User: The target is an OmpA-like domain-containing protein from Neoroseomonas lacus, possibly just one domain of it.

Target sequence: MAPAQMGRVDVIGHIDGAEVQRGLSIVGEQRARAVAEWLIAAGISRGLVRLCPVNVRDMLVPTPPGVAEPWNRWTEVVRQ

Starting nanobody, numbered sequentially along the chain: EVQLVESGGGLVQTGDSLRLSCAASGSLSNFDEMAWFRQAPGKQRELVARVSNGGSTNYADFAKVRFTISRDTAKQTVYLQMSSLRPEDTAVYYCAVQLDDVNYWGQGTQVTVSS

Predicted starting complex, target first:
């Protein structure tokens, strides 16, 4: 119930191929930051939440380079 | 608020068929795309199949021969017909829908294929 048993939480933004092609890693970072703030508001200590570098490789839906795909815009939350 | 309810999962034997269903509610508009994803223990979630509002489908390579996605727009329901099931198809299967570039996910239904 309480998240006191959680260790560090890594928050990783994912961007799609169009965002990669346009150099828009900042959008992935902004998505991840919004999720991180939500986690903190939900009770996770700010010191346990880490914003990781944006992932530009792992796609849920394979696409050619440069292709916009909303399925590939997401934020990964990993408990350590 | 979009809500997704999956059904049809269960324990089956190698070679069996299963039909997964997912009813979506909470939107007056047709969804832009409906899809099935799966996640096996210790693996990343992966696309199984997707179907657009216009009826175009796209399948992962492992699914192209054995699985069929379809949608019933009047019921806002998406189906996954799975045949010739193998132990490697064991996973939690997730229904997902996309509307205006926003993704909504179901809670998942377990499919277990025994030898």
């Amino acid at each position: 119930m309480a998240p006191a048993q959680m260790g560090r939480v890594d928050v990783i933004g994912h961007i799609d191929g169009a965002e990669v092609q346009r150099g828009l890693s900042i959008v992935g970072e902004q998505r991840a930051r919004a999720v991180a703030e939500w986690l903190i508001a939900a009770g996770i200590s700010r010191g346990l939440v880490r914003l990781c570098p944006v992932n530009v490789r792992d796609m849920l839906v394979p696409t050619p380079p440069g292709v916009a795909e909303p399925w590939n815009r997401w934020t990964e939350v990993v408990r350590q | 608020e979009v809500q997704l309810v999956e059904s049809g999962g269960g324990l089956v034997q190698t070679g069996d068929s299963l039909r997964l269903s997912c009813a979506a509610s909470g939107s007056l508009s047709n969804f832009d795309e409906m899809a099935w994803f799966r996640q096996a223990p210790g693996k990343q979630r992966e696309l199984v199949a997707r179907v657009s509002n216009g009826g175009s489908t796209n399948y992962a390579d492992f699914a192209k021969v054995r699985f069929t996605i379809s949608r019933d727009t009047a019921k806002q329901t998406v189906y996954l017909q799975m045949s010739s099931l193998r132990p490697e198809d064991t996973a939690v299967y997730y229904c997902a829908v996309q509307l205006d570039d926003v993704n909504y996910w179901g809670q998942g239904t377990q499919v277990t294929v025994s030898s």

Model: All structures and effects on binding here come from computation, and none has been measured.

User: What does Q98V do in the nanobody's CDR3?

Model: It is predicted to be harmful. Q98 rests against the target's P70 and W71, whereas the valine variant has no reliable placement. A short, branched side chain may not reach as well. The starting nanobody remains the working design.

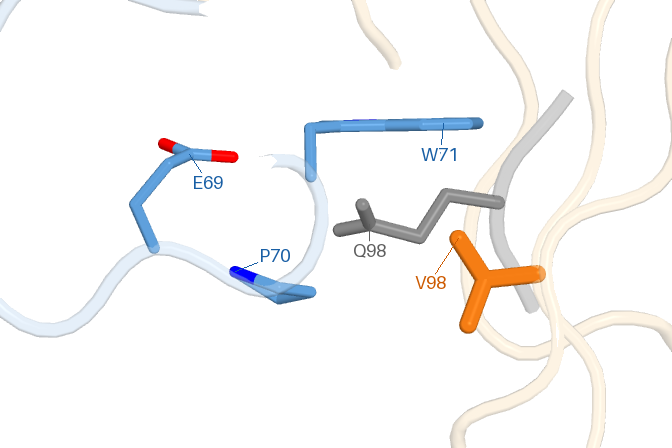
Q98V near target E69, P70 and W71, with the old side chain gray, the new one orange and target residues blue. In every panel, a dashed line is a polar contact in that particular model; the text counts only contacts that most of the models share.

User: And Q98E/D101T/N103K?

Model: A predicted loss, so it is dropped. The binder's D101 forms a salt bridge with target R73, and its N103 hydrogen-bonds to the backbone of target P70. Threonine cannot keep that charge pairing, but the new pose is uncertain and no replacement can be singled out.

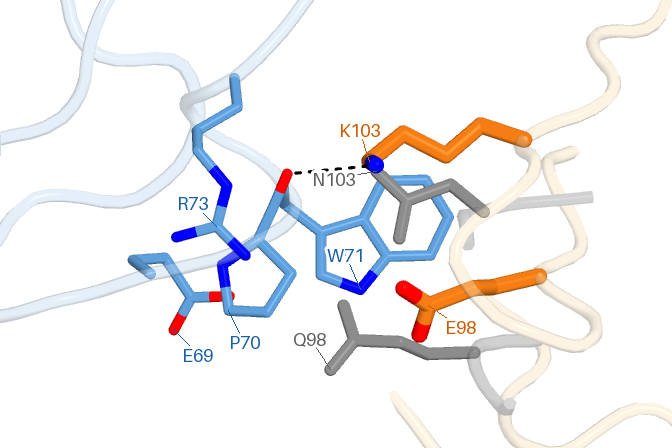
N103K and Q98E near target E69, P70, W71 and R73.

User: How about A35V/R50V/N103Y, spanning all three CDRs?

Model: This variant is predicted to bind more weakly and is set aside. Valine removes the charge that pairs binder R50 with target E69, while the other replacements enlarge side chains touching target W71. With no dependable pose, either could matter.

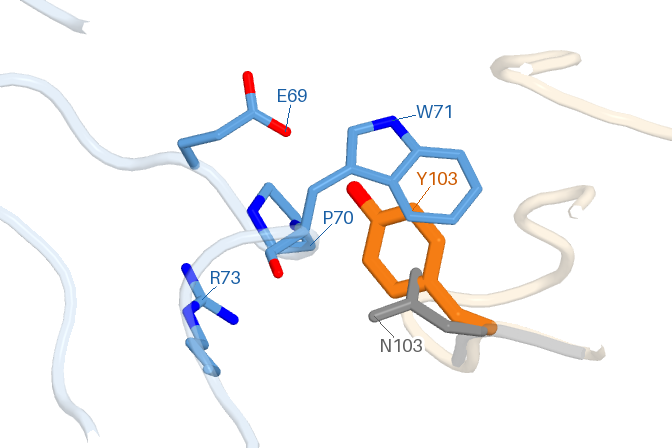
N103Y, laid onto the earlier pose, near target E69, P70, W71 and R73.

User: What happens with A35F/N103S?

Model: The pair is predicted to be harmful and is not kept. Binder A35 lies against target W71, where phenylalanine may crowd it, and serine may fall short of the target backbone that N103 reaches. The placement is too doubtful to tell.

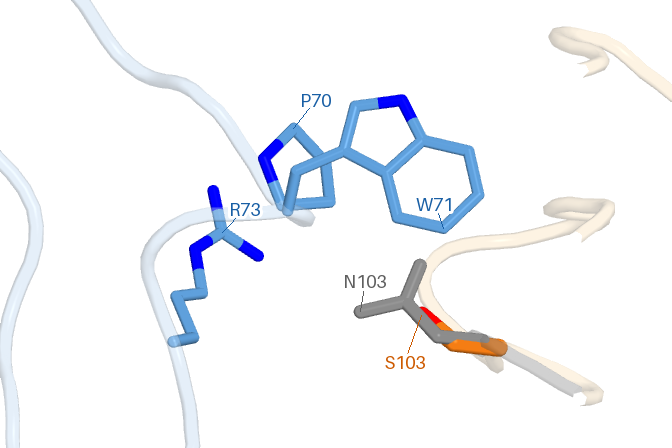
N103S, laid onto the earlier pose, near target P70, W71 and R73.

User: And A35V/V97R/D101I?

Model: Another predicted loss, leaving the working design unchanged. Binder V97 only grazes target W71, and arginine puts a long, charged side chain in its place. Isoleucine cannot form D101's salt bridge to target R73. No trustworthy pose emerges to distinguish these effects.

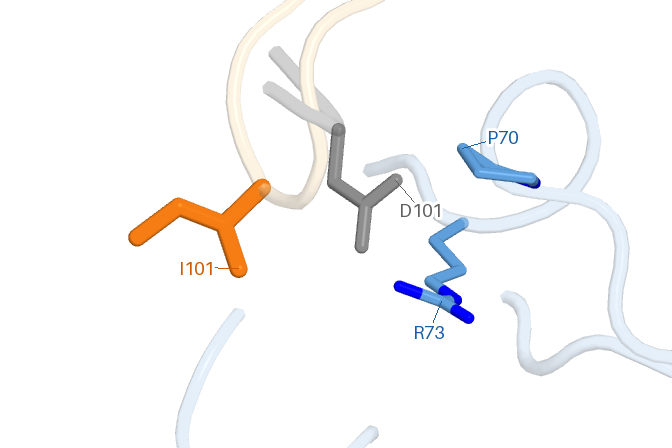
D101I, laid onto the earlier pose, near target P70 and R73.

User: What about N103Y alone?

Model: It is predicted to weaken binding and is discarded. Asparagine bonds to the target's P70 backbone while touching W71. The tyrosine variant has no convincing pose, perhaps because its ring is too large for that spot.

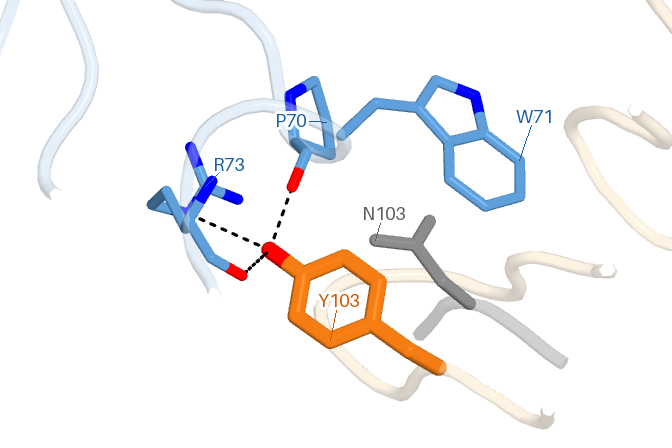
N103Y near target P70, W71 and R73.

User: And A35I alone, in CDR1?

Model: This is predicted to be harmful, so alanine stays. Its methyl group meets target W71, and with isoleucine the placement becomes uncertain. Both are hydrophobic, which suggests that size is the problem.

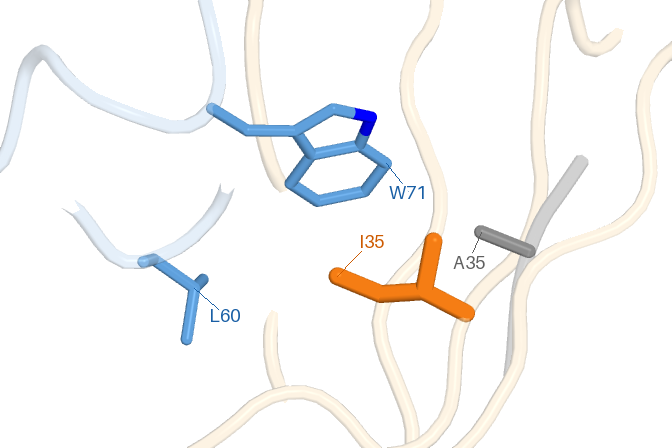
A35I near target L60 and W71.

User: How does E33D/D101G/N103F fare?

Model: It gives a predicted loss and is dropped. Binder E33 hydrogen-bonds to target W71, despite sitting near the like-charged target E69. Aspartate shortens that reach without removing the charge, while glycine and phenylalanine give up polar side chains. The pose is unresolved, as is the cause.

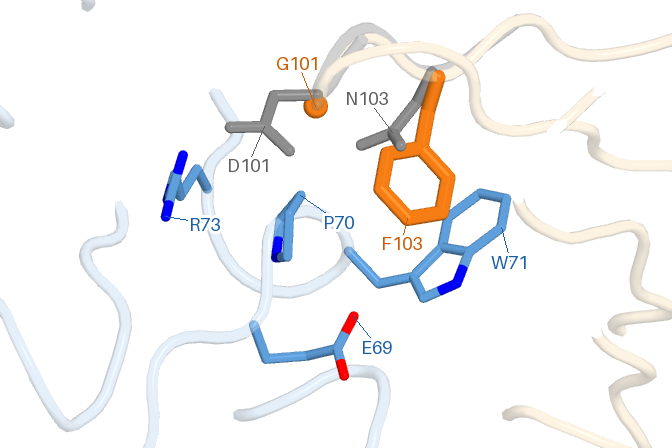
N103F and D101G, laid onto the earlier pose, near target E69, P70, W71 and R73.

User: What does Q98H/D101S/N103I do?

Model: It is predicted to bind more tightly and becomes the working design. H98 keeps glutamine's contacts with target P70 and W71 and adds hydrogen bonds to the target backbone at P70 and R73. S101 gives up the R73 salt bridge but bonds backbone to backbone with T75, in a target strand. I103 loses asparagine's hydrogen bond and nestles against target W71 and W74, whose rings suit a hydrophobic partner.

Binder R50 also now touches target W71, and binder E33 no longer sits close to target E69. The gain belongs to the set as a whole.

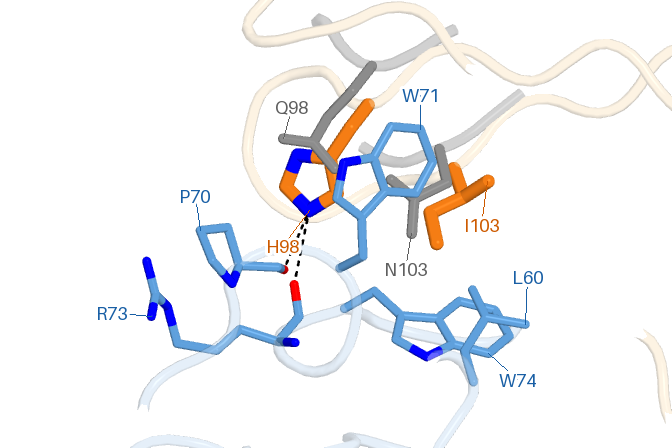
Q98H and N103I, with the old binder laid onto the new pose, near target L60, P70, W71, R73 and W74.

User: From there, what about E33L/I103T?

Model: A large predicted loss, so neither is kept. Leucine cannot make E33's hydrogen bond to target W71, and threonine offers less hydrophobic surface to target W71 and W74. Either might explain why no reliable pose is found.

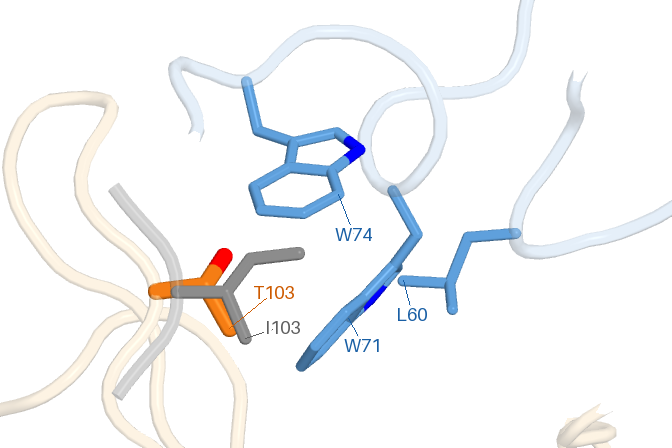
I103T, laid onto the earlier pose, near target L60, W71 and W74.

User: And I103P?

Model: It is predicted to be very harmful, and isoleucine stays. The binder's placement becomes unclear. Proline probably covers the target's tryptophans less well, and its ring may distort the CDR3 backbone.

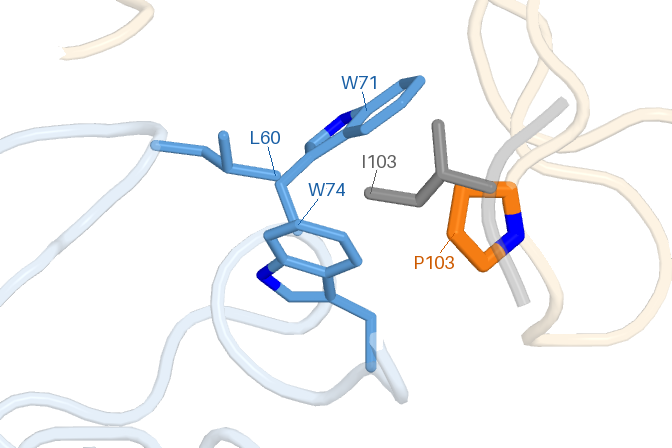
I103P near target L60, W71 and W74.

User: What comes of R50Y/V102I/I103N?

Model: The variant is predicted to bind more weakly and is not adopted. Y50 trades the salt bridge with target E69 for a hydrogen bond, still touching target W71. N103 remains against both target tryptophans but is more polar. Binder V102 only brushes target V35, and I102 makes no lasting contact. Binder H98 also loses its bond to the target's R73 backbone, and binder E33 is again near target E69. Any of these could contribute.

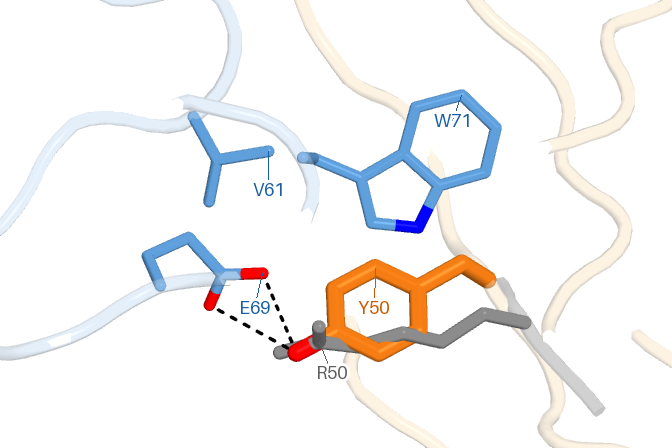
R50Y near target V61, E69 and W71.

User: And E33A/A96M/I103V?

Model: The predicted loss is large, so the working design stands. All three binder positions touch target W71. Alanine removes a hydrogen bond, methionine adds bulk and valine trims the hydrophobic contact. Without a credible pose, their effects cannot be separated.

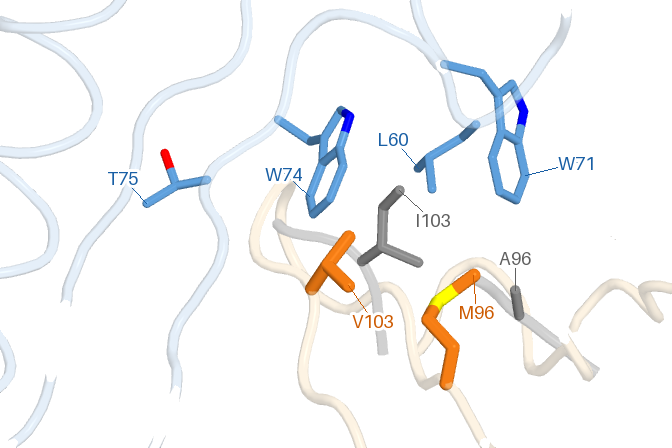
I103V and A96M near target L60, W71, W74 and T75.

User: What about A35M?

Model: Binding is predicted to be much weaker, so it is discarded. Alanine's contact with target W71 gives way to an uncertain pose. Even a flexible side chain seems too large here, consistent with the valine, phenylalanine and isoleucine variants.

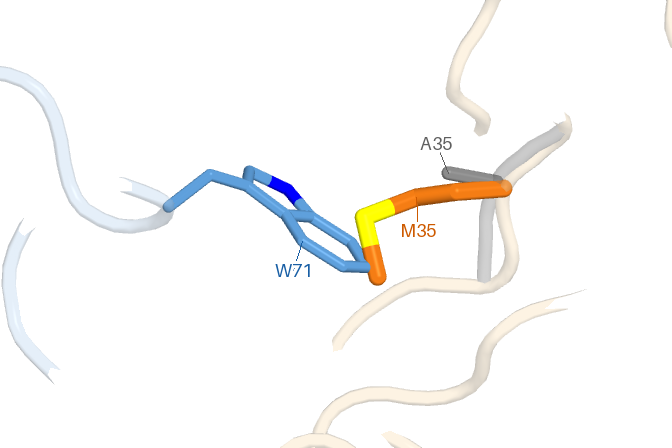
A35M, laid onto the earlier pose, near target W71.

User: How does H98T do?

Model: It is predicted to be harmful, so histidine is retained. Threonine still touches target W71 but loses the contact with target P70 and the bonds to the P70 and R73 backbone. As with valine earlier, a short, branched side chain probably lacks the reach.

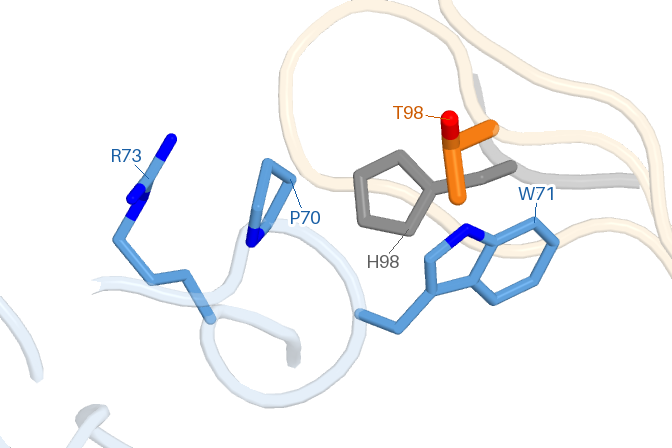
H98T near target P70, W71 and R73.

User: And S101G/I103L?

Model: That is a predicted loss and is not carried forward. Glycine could in principle keep the backbone bond to target T75, while leucine presents a different shape to target W71 and W74. The pose is too uncertain to show what survives.

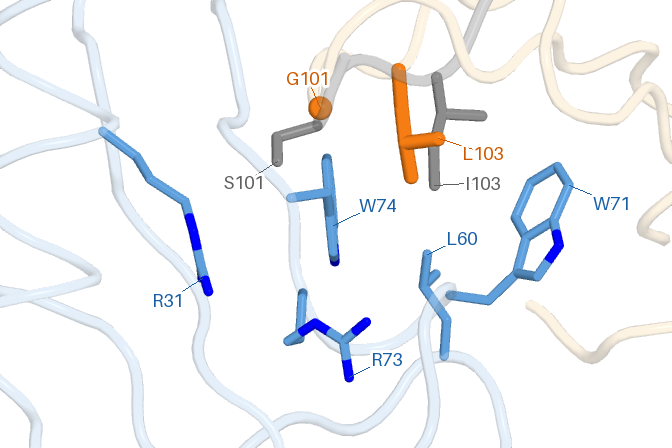
I103L and S101G near target R31, L60, W71, R73 and W74.

User: What does M34I/S101G do?

Model: It is predicted to be helpful and becomes the working design. G101 keeps the backbone bond to target T75, which needs no side chain, and binder position 34 only skims target W71 before and after. These contacts do not explain the gain, and neither replacement is isolated. Glycine's presence here does suggest that leucine was the difficulty in the previous trial.

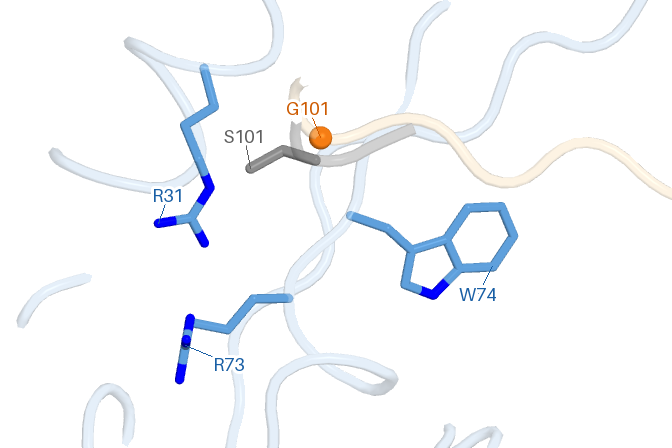
S101G near target R31, R73 and W74.

User: And S52V, in CDR2?

Model: A predicted gain, so it joins the working design. Neither serine nor valine makes a persistent contact with the target, so the contacts offer no explanation.

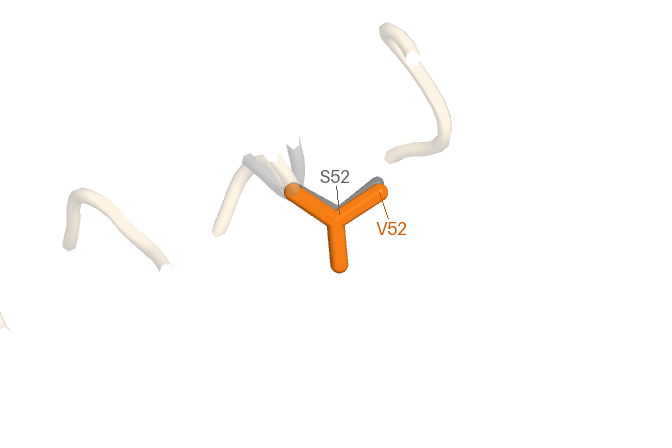
S52V, with no target residue close enough to be drawn.

User: Which design is best overall, and what does this target want?

Model: The best carries M34I/S52V/Q98H/D101G/N103I. It is predicted to bind much more tightly than the starting nanobody, with moderate confidence in the interface.

Final sequence: EVQLVESGGGLVQTGDSLRLSCAASGSLSNFDEIAWFRQAPGKQRELVARVVNGGSTNYADFAKVRFTISRDTAKQTVYLQMSSLRPEDTAVYYCAVHLDGVIYWGQGTQVTVSS

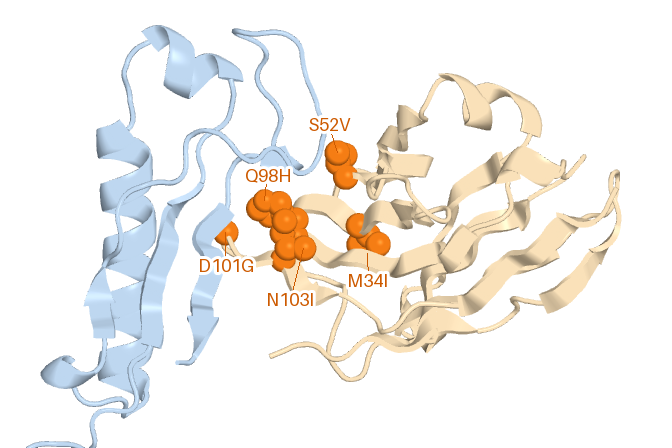
The final complex, with the target pale blue, the binder pale orange and side chains that differ from the start as orange spheres.

The predictions favor a close fit around target W71. Binder H98 touches it while hydrogen-bonding to the target's P70 and R73 backbone, and hydrophobic I103 spans target W71 and W74. Binder A35 and A96 offer small side chains beside W71, with the clearest evidence at 35. Binder position 101 meets target T75 through its backbone, so glycine suffices.

The favored designs also keep E33's hydrogen bond to target W71 and R50's salt bridge to target E69, though neither binder position is changed alone. Hydrophobic framework residues F37, L47 and W105 cover target L60 and V61 and are never varied.

The predictions argue against enlarging binder A35, putting short, branched side chains at 98, or placing proline or tyrosine at 103. Even valine and leucine at 103 appear only in losing combinations, so isoleucine is the best-supported choice there.